# Editing an antibody Fv against a helix-turn-helix protein

Target, a helix-turn-helix protein: MPDVNLPAYPLLEQILKLKGFSLQPMYSNREVAEIFGVSIRAIQDRIKRGGLTPRNLPGRARFLPLDLEQFLANSLKTIR

Starting Fv, numbered sequentially along each chain: VH: EVQLVQSGAEVKKPGASVKVSCKASGYTFTYDEMHWVRQAPGQGLEWMGRINANSGNTNYAQKFQGRVTMTRDTSISTAYMELSRLRSDDTAVYYCARGWTGYWGQGTLVTVSS VL: QSVLTQPPSVSEAPRQRVTISCSGSSSSSLINLLHWYQQLPGKAPKLLIYYAILRPAGVSDRFSGSKSGTSASLAISGLQSEDEADYYCAAADYSRLRVVFGGGTKLTVL

The predicted pose of the binder on its target:
Amino acid sequence: MPDVNLPAYPLLEQILKLKGFSLQPMYSNREVAEIFGVSIRAIQDRIKRGGLTPRNLPGRARFLPLDLEQFLANSLKTIR
Amino acid sequence: EVQLVQSGAEVKKPGASVKVSCKASGYTFTYDEMHWVRQAPGQGLEWMGRINANSGNTNYAQKFQGRVTMTRDTSISTAYMELSRLRSDDTAVYYCARGWTGYWGQGTLVTVSS
Amino acid sequence: QSVLTQPPSVSEAPRQRVTISCSGSSSSSLINLLHWYQQLPGKAPKLLIYYAILRPAGVSDRFSGSKSGTSASLAISGLQSEDEADYYCAAADYSRLRVVFGGGTKLTVL
Repeated sequence: MPDVNLPAYPLLEQILKLKGFSLQPMYSNREVAEIFGVSIRAIQDRIKRGGLTPRNLPGRARFLPLDLEQFLANSLKTIR
Repeated sequence: EVQLVQSGAEVKKPGASVKVSCKASGYTFTYDEMHWVRQAPGQGLEWMGRINANSGNTNYAQKFQGRVTMTRDTSISTAYMELSRLRSDDTAVYYCARGWTGYWGQGTLVTVSS
Repeated sequence: QSVLTQPPSVSEAPRQRVTISCSGSSSSSLINLLHWYQQLPGKAPKLLIYYAILRPAGVSDRFSGSKSGTSASLAISGLQSEDEADYYCAAADYSRLRVVFGGGTKLTVL
């Protein structure tokens, strides 16, 4: 069995590549909205409902890449 | 191709410390996390902690807090795990694993005996 | 204090299908970042399934993952003698920056 070589954040990095964005160490609500192609209000609604959990980070940053990856992984559908 | 090559087997006495190295190649070392997992003979896998290779930030399992130190040297793409005040039940194979999904090194046997 | 529970052992005849369960706490979010590893005797673990359901390139399609509620399952079809190994589930908890391993399951091919 060959060894698996996955990038650090496979789901997030796929989206970033398609949109021509670089991986960043931290993200603001506005940046997450841009990456996911949704309004800032949609991001705020997900925070309110607990789908995204913001962190205490410098400036306007609220999320690490792994937080976005977890959100994307939680969105994978289970057929059944 | 991703490779994680660990330092060789060690024999230690109780009370000593051990420092295991894990040299990474085949990916950008600072883009990912490094995890350390051990396995005592005949036992399951036990997560010890992680280090962010870029920032150097660490999180350790509660069981090892105060005895384990994880570091890295970005200039040589190498992660380190040091375990102090060794006791016989620290005898295990110690693995480094790349990222949260894990690509594993070959393991390092650490034997602690008096 | 998350715990992942696996059966200690499973067995099945060659060419048949076996499933290995991994049951978590009441938090279903942990199983979304759940991975399956195969550990052959004397070897390091190898990734089979990530995020409960995704199969990496290079892993045989005889291996598949599924999830429901707070549980995940690894299925192995067309069992071969080389599938005899220990199988571990592990869940990443990105909010706490921690990993939890299941206790492991020994697969015997009869």

All structures here are computer models, and all binding effects are predicted from them rather than measured.

## H:p.Arg98Leu and H:p.Tyr103Lys

In heavy-chain CDR-H3, H:Arg98 hydrogen-bonds to the backbone of target Leu6, and H:Tyr103 rests against target Asp3. (H: and L: mark the binder's chains; target residues carry no prefix.) Switching to leucine and lysine is predicted to weaken binding greatly. No reliable pose emerges, and either edit could be responsible.

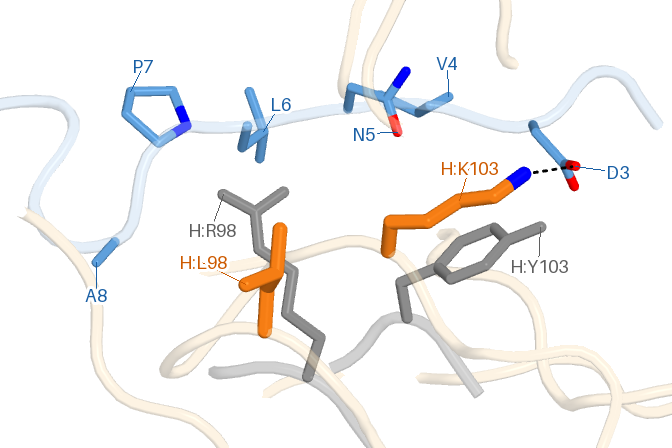
H:p.Arg98Leu and H:p.Tyr103Lys beside target Asp3 to Ala8, with old side chains gray, new ones orange and target residues blue. The close-ups each come from a single predicted structure, whose polar contacts are dashed; the text goes by what most predictions agree on, which may be fewer bonds.

## L:p.Tyr94Lys and L:p.Ser95Thr

In CDR-L3, L:Tyr94 lies against Leu66, Glu69 and Gln70, and its backbone hydrogen-bonds to Arg55. L:Ser95 grazes Gln70. The variant is predicted to weaken binding. Neither new residue holds a contact, and although L:Arg96 reaches Gln70, H:Arg98 loses its hydrogen bond. The missing ring is a plausible cause, but the edits are not separated.

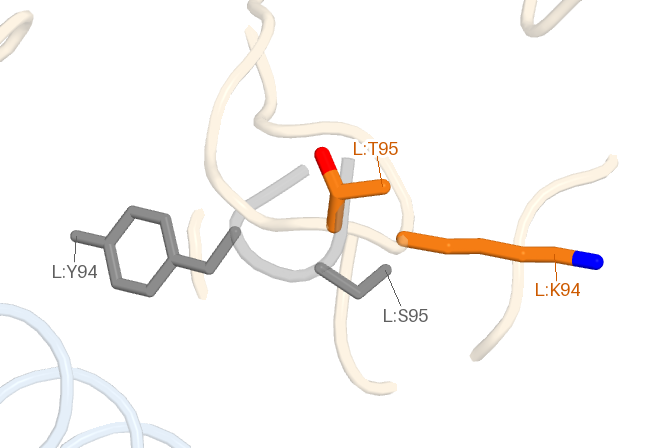
L:p.Tyr94Lys and L:p.Ser95Thr, with the old binder laid onto the new pose and no target residue close enough to draw.

## L:p.Tyr94Gly

Glycine alone now replaces the tyrosine covering Leu66, Glu69 and Gln70. This is predicted to weaken binding severely, leaving no dependable pose. Glycine probably both removes packing surface and loosens the backbone that bonds to Arg55.

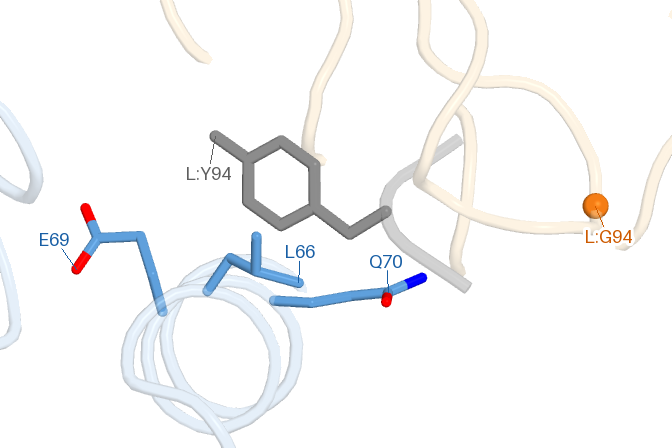
L:p.Tyr94Gly laid onto the earlier pose, near target Leu66, Glu69 and Gln70.

## L:p.Asn32Leu

L:Asn32 in CDR-L1 touches and hydrogen-bonds to Asn74 on a target helix. Leucine is predicted to weaken binding sharply, and the complex cannot be placed with confidence. Its size is similar, so the likely problem is that it cannot hydrogen-bond.

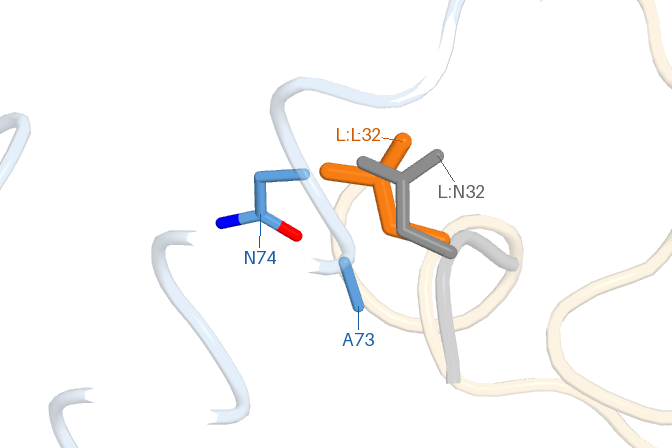
L:p.Asn32Leu laid onto the earlier pose, near target Ala73 and Asn74.

## H:p.Arg98Tyr and H:p.Thr101Phe

H:Arg98 bonds to the Leu6 backbone, while its CDR-H3 neighbor H:Thr101 only brushes that residue. Two aromatic replacements are predicted to weaken binding greatly. The pose is uncertain; the rings may crowd the target's N-terminal loop.

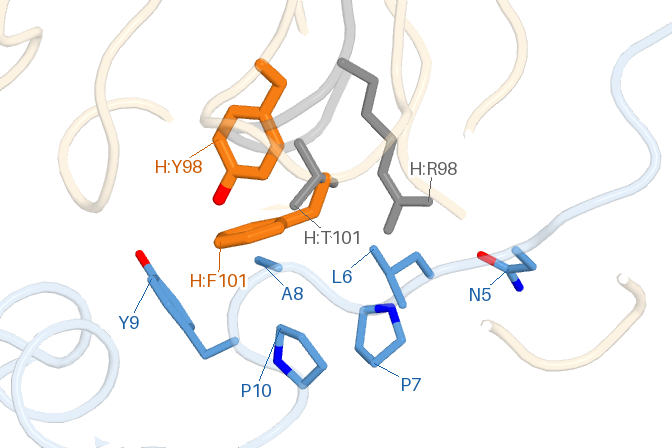
H:p.Arg98Tyr and H:p.Thr101Phe along target Asn5 to Pro10.

## L:p.Asn32Asp

The amide that pairs with Asn74 becomes a carboxylate of nearly the same shape. The edit is predicted to weaken binding severely, again without a credible pose. Like leucine, aspartate has no side-chain hydrogen-bond donor, which suggests that this site needs the neutral amide.

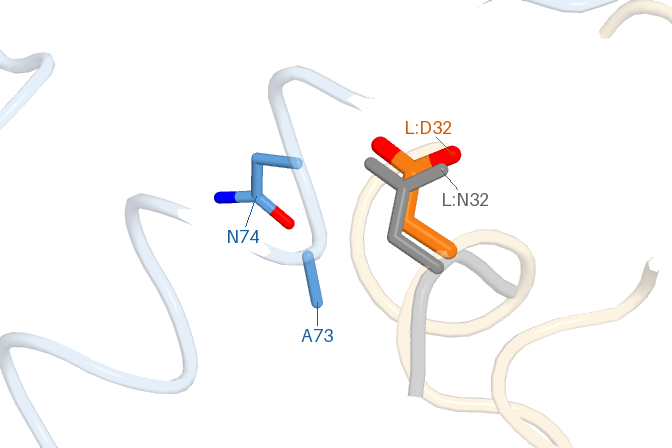
L:p.Asn32Asp laid onto the earlier pose, near target Ala73 and Asn74.

## L:p.Ala92Ile

L:Ala92 in CDR-L3 makes no lasting contact with the target. Isoleucine is predicted to strengthen binding, and this variant becomes the running best.

L:Ile92 meets Leu66, which L:Leu97 gives up. H:Trp100 now packs against and hydrogen-bonds to Tyr9, and H:Thr101 reaches Pro10. The larger hydrophobic side chain probably fills space that alanine leaves empty, and may help seat CDR-H3.

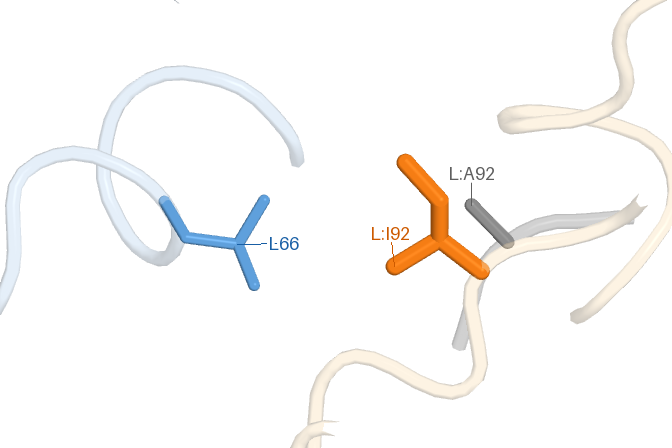
L:p.Ala92Ile beside target Leu66.

## H:p.Tyr31Ile and H:p.Arg98Ser

In the running best, H:Tyr31 of CDR-H1 leans on Leu23, and H:Arg98 only skims Leu6, Pro7 and Ala8. Together these edits are predicted to weaken binding greatly. With no trustworthy pose, the cost of isoleucine's branching cannot be told from that of serine's short, uncharged side chain.

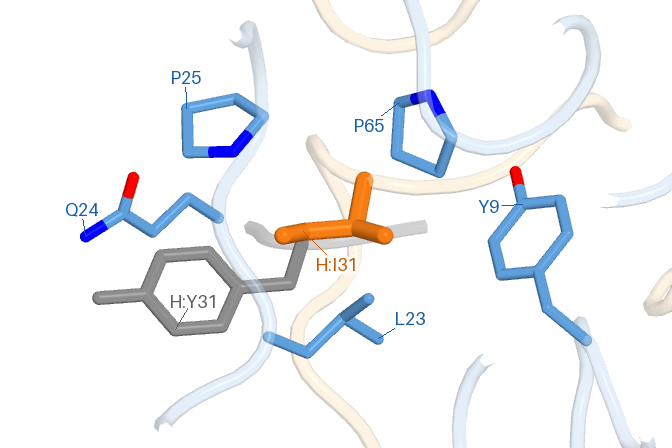
H:p.Tyr31Ile near target Tyr9, Leu23, Gln24 and Pro25.

## H:p.Tyr31Asp and L:p.Leu33Phe

H:Tyr31 contacts Leu23, and L:Leu33 in CDR-L1 contacts Gln70. The pair is predicted to weaken binding drastically, and no clear pose remains. A charge beside Leu23 could be costly, as could a bulkier residue against the helix.

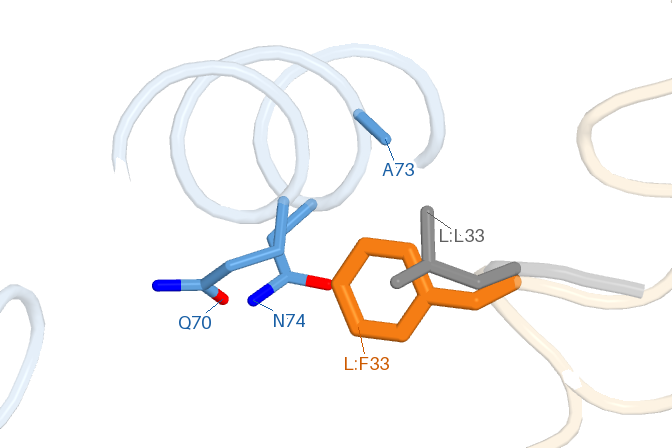
L:p.Leu33Phe laid onto the earlier pose, near target Gln70, Ala73 and Asn74.

## H:p.Tyr31Glu and H:p.Thr101Phe

While H:Tyr31 sits on Leu23, H:Thr101 now nestles against Leu6 and Pro10 and hydrogen-bonds to the Pro7 backbone. This variant is predicted to weaken binding greatly, with no reliable pose. Glutamate brings charge to a hydrophobic contact and phenylalanine removes a hydroxyl; either might explain it.

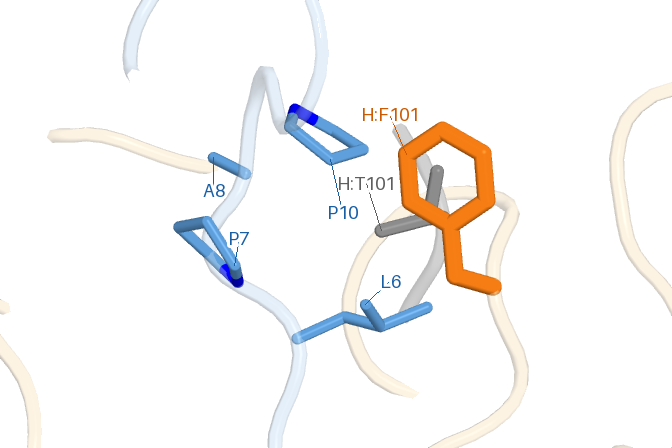
H:p.Thr101Phe near target Leu6, Pro7, Ala8 and Pro10.

## L:p.Tyr51Arg

L:Tyr51 in CDR-L2 lies across Leu11, Glu69 and Ala73 and hydrogen-bonds to Glu69. Arginine is predicted to weaken binding severely, leaving the pose unresolved. It could in principle pair with Glu69, but probably cannot replace a flat ring against the nonpolar residues.

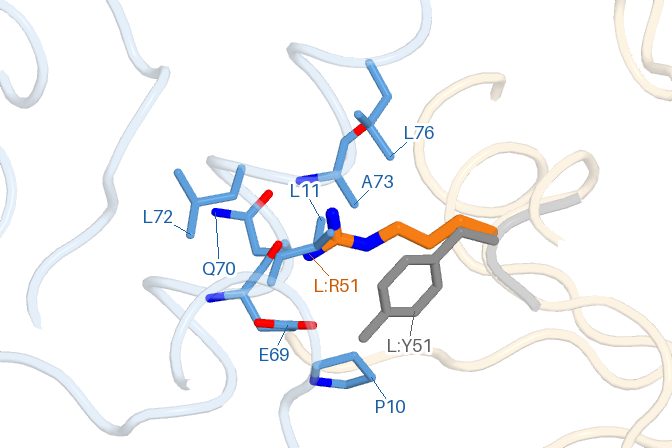
L:p.Tyr51Arg laid onto the earlier pose, near target Leu11, Glu69 and Ala73.

## H:p.Thr101Trp

Tryptophan replaces the threonine that touches Leu6 and Pro10 and bonds to the Pro7 backbone. The change is predicted to weaken binding greatly, and no convincing pose is found. As both phenylalanine variants also suggest, this site seems too tight for a ring.

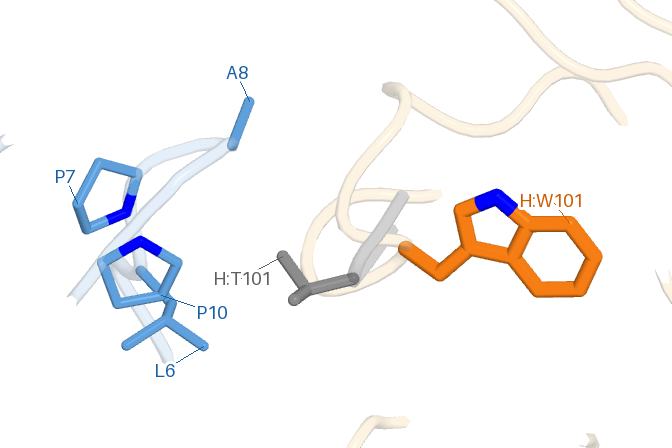
H:p.Thr101Trp laid onto the earlier pose, near target Leu6, Pro7, Ala8 and Pro10.

## L:p.Leu97Glu

L:Leu97 in CDR-L3 now rests on Leu64. Glutamate is predicted to weaken binding. It touches Leu66 instead, and H:Trp100 loses both Tyr9 and Leu66. New hydrogen bonds from H:Asp32 to the Ala8 backbone and from H:Arg98 to Asn5 do not compensate. A carboxylate probably suits this leucine-rich patch poorly.

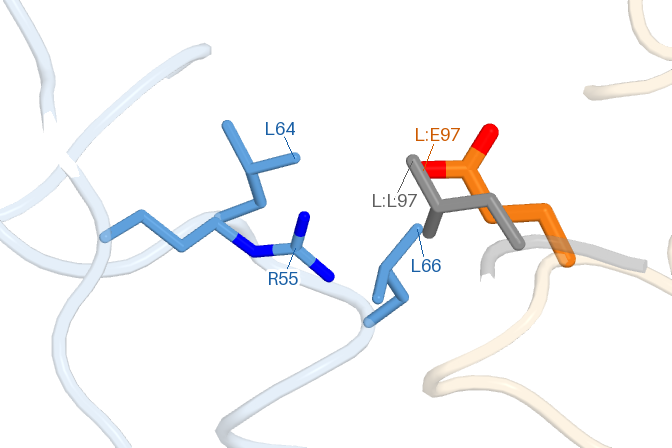
L:p.Leu97Glu near target Arg55, Leu64 and Leu66.

## H:p.Arg98Trp

H:Arg98, in light contact with Leu6, Pro7 and Ala8, is edited on its own. Tryptophan is predicted to weaken binding. It packs against Leu6 and Pro7, but the pose shifts. Contacts form with Ala8, while H:Trp100 and L:Ile92 leave Leu66. The ring appears to gain local packing at the expense of the wider fit.

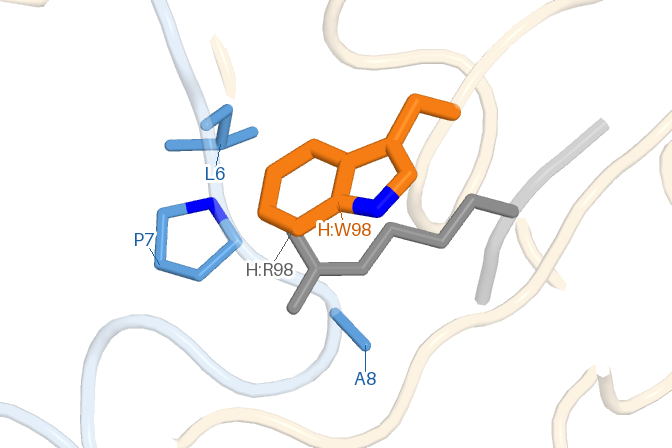
H:p.Arg98Trp beside target Leu6, Pro7 and Ala8.

## L:p.Tyr51Ile and L:p.Ser95Trp

L:Tyr51 covers Leu11 and Ala73 and bonds to Glu69, whereas L:Ser95 just reaches Arg55. The combination is predicted to weaken binding sharply and yields no dependable pose. Losing the tyrosine would fit the arginine result, though tryptophan's bulk may also contribute.

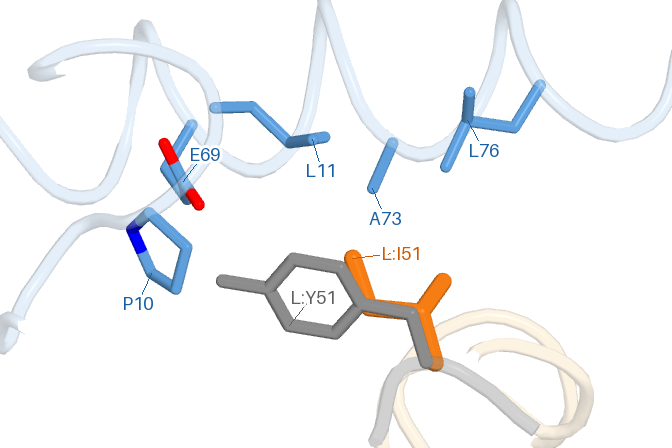
L:p.Tyr51Ile laid onto the earlier pose, near target Leu11, Glu69 and Ala73.

## H:p.Tyr31Leu and H:p.Asn54Tyr

H:Tyr31 contacts Leu23, and H:Asn54 in CDR-H2 contacts Pro25. These edits are predicted to strengthen binding, and both join L:Ile92 in the running best.

H:Leu31 spans Leu23, Gln24 and Pro25, while H:Tyr54 covers Pro25 and Met26. H:Arg98 settles against Ala8, although H:Trp100 loses its hydrogen bond to Tyr9. Broader packing on this largely nonpolar loop is the likely benefit, but neither edit can be credited alone.

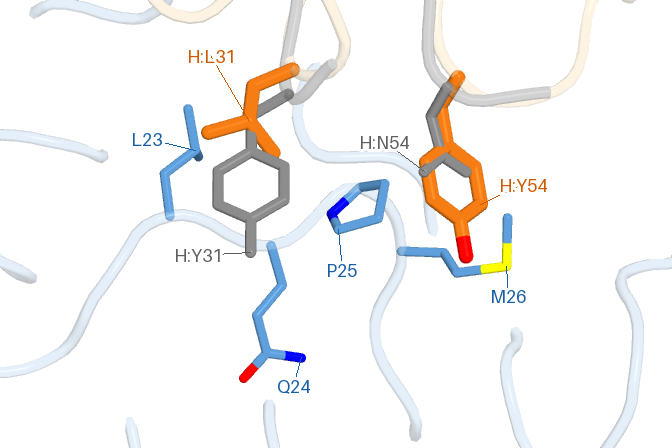
H:p.Tyr31Leu and H:p.Asn54Tyr against target Leu23, Gln24, Pro25 and Met26.

## H:p.Arg98Lys

In the current model, H:Arg98 touches Ala8 and again bonds to the Leu6 backbone. Lysine is predicted to strengthen binding and is carried into the running best.

H:Lys98 only grazes Leu6 and Ala8, and L:Lys67 loses contact with Thr78, so the contacts do not explain the gain. Every variant with an uncharged residue here fares worse, hinting that a flexible, positive side chain matters more than the hydrogen bond.

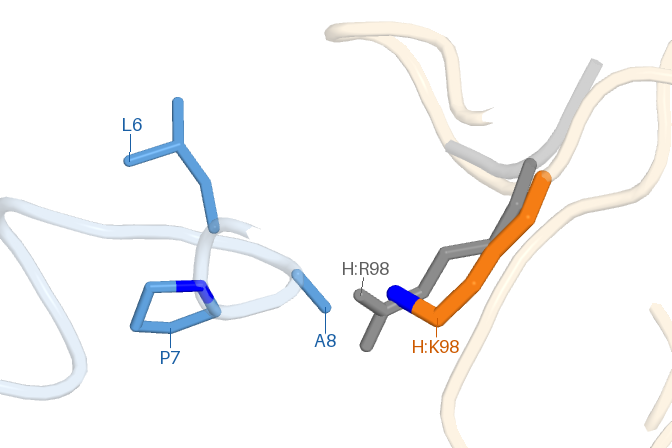
H:p.Arg98Lys beside target Leu6, Pro7 and Ala8.

## H:p.Glu33Thr and H:p.Tyr54Asn

H:Glu33 in CDR-H1 brushes Tyr9, and H:Tyr54, which here reverts to asparagine, covers Pro25 and Met26. The variant is predicted to weaken binding greatly, so the running best stands.

Neither new residue keeps a contact, and H:Leu31 slips off Leu23 and Gln24, despite a new hydrogen bond from H:Lys98 to Asn5. The tyrosine may hold this patch together, although the loss of H:Glu33 could also matter.

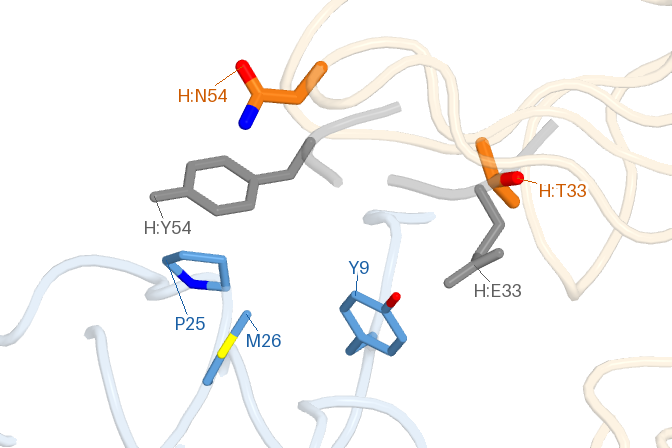
H:p.Tyr54Asn and H:p.Glu33Thr near target Tyr9, Pro25 and Met26.

## The final design and what the target favors

The best design overall carries L:p.Ala92Ile, H:p.Tyr31Leu, H:p.Asn54Tyr and H:p.Arg98Lys. It is predicted to strengthen binding greatly over the start, and its interface is modelled with confidence.

Final Fv: VH: EVQLVQSGAEVKKPGASVKVSCKASGYTFTLDEMHWVRQAPGQGLEWMGRINAYSGNTNYAQKFQGRVTMTRDTSISTAYMELSRLRSDDTAVYYCAKGWTGYWGQGTLVTVSS VL: QSVLTQPPSVSEAPRQRVTISCSGSSSSSLINLLHWYQQLPGKAPKLLIYYAILRPAGVSDRFSGSKSGTSASLAISGLQSEDEADYYCAAIDYSRLRVVFGGGTKLTVL

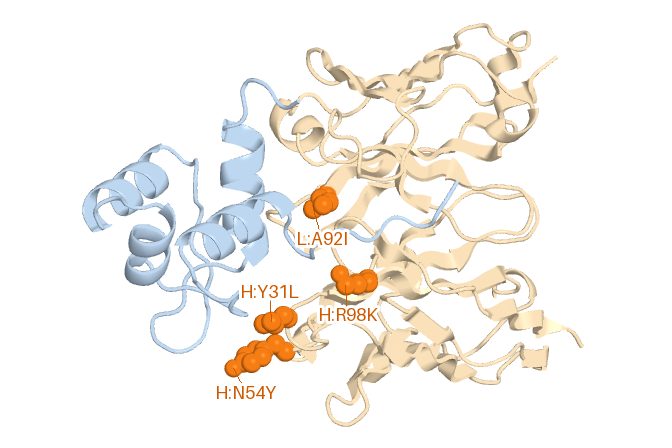
The final complex, with the target pale blue, the binder pale orange and side chains that differ from the start as orange spheres.

On the target's helices, the predictions favor keeping L:Tyr51 at Leu11 and Glu69, L:Tyr94 at Leu66 and Gln70, and the amide of L:Asn32 at Asn74. Around Leu64 and Leu66 they favor hydrophobic side chains, supplied by L:Ile92 and L:Leu97 alongside H:Trp100. The loop from Leu23 to Met26 is best covered by H:Leu31 and H:Tyr54 together.

Along the N-terminal loop, they favor a small H:Thr101 and a flexible, positive H:Lys98. Light-chain framework residues also hold this segment, including L:Lys46 in a salt bridge with Asp3, but they are untested.

The predictions argue against aromatic bulk at H:98 and H:101, acidic residues beside the target's leucines, and replacing L:Asn32, L:Tyr51 or L:Tyr94, even with a residue whose size or charge looks suitable.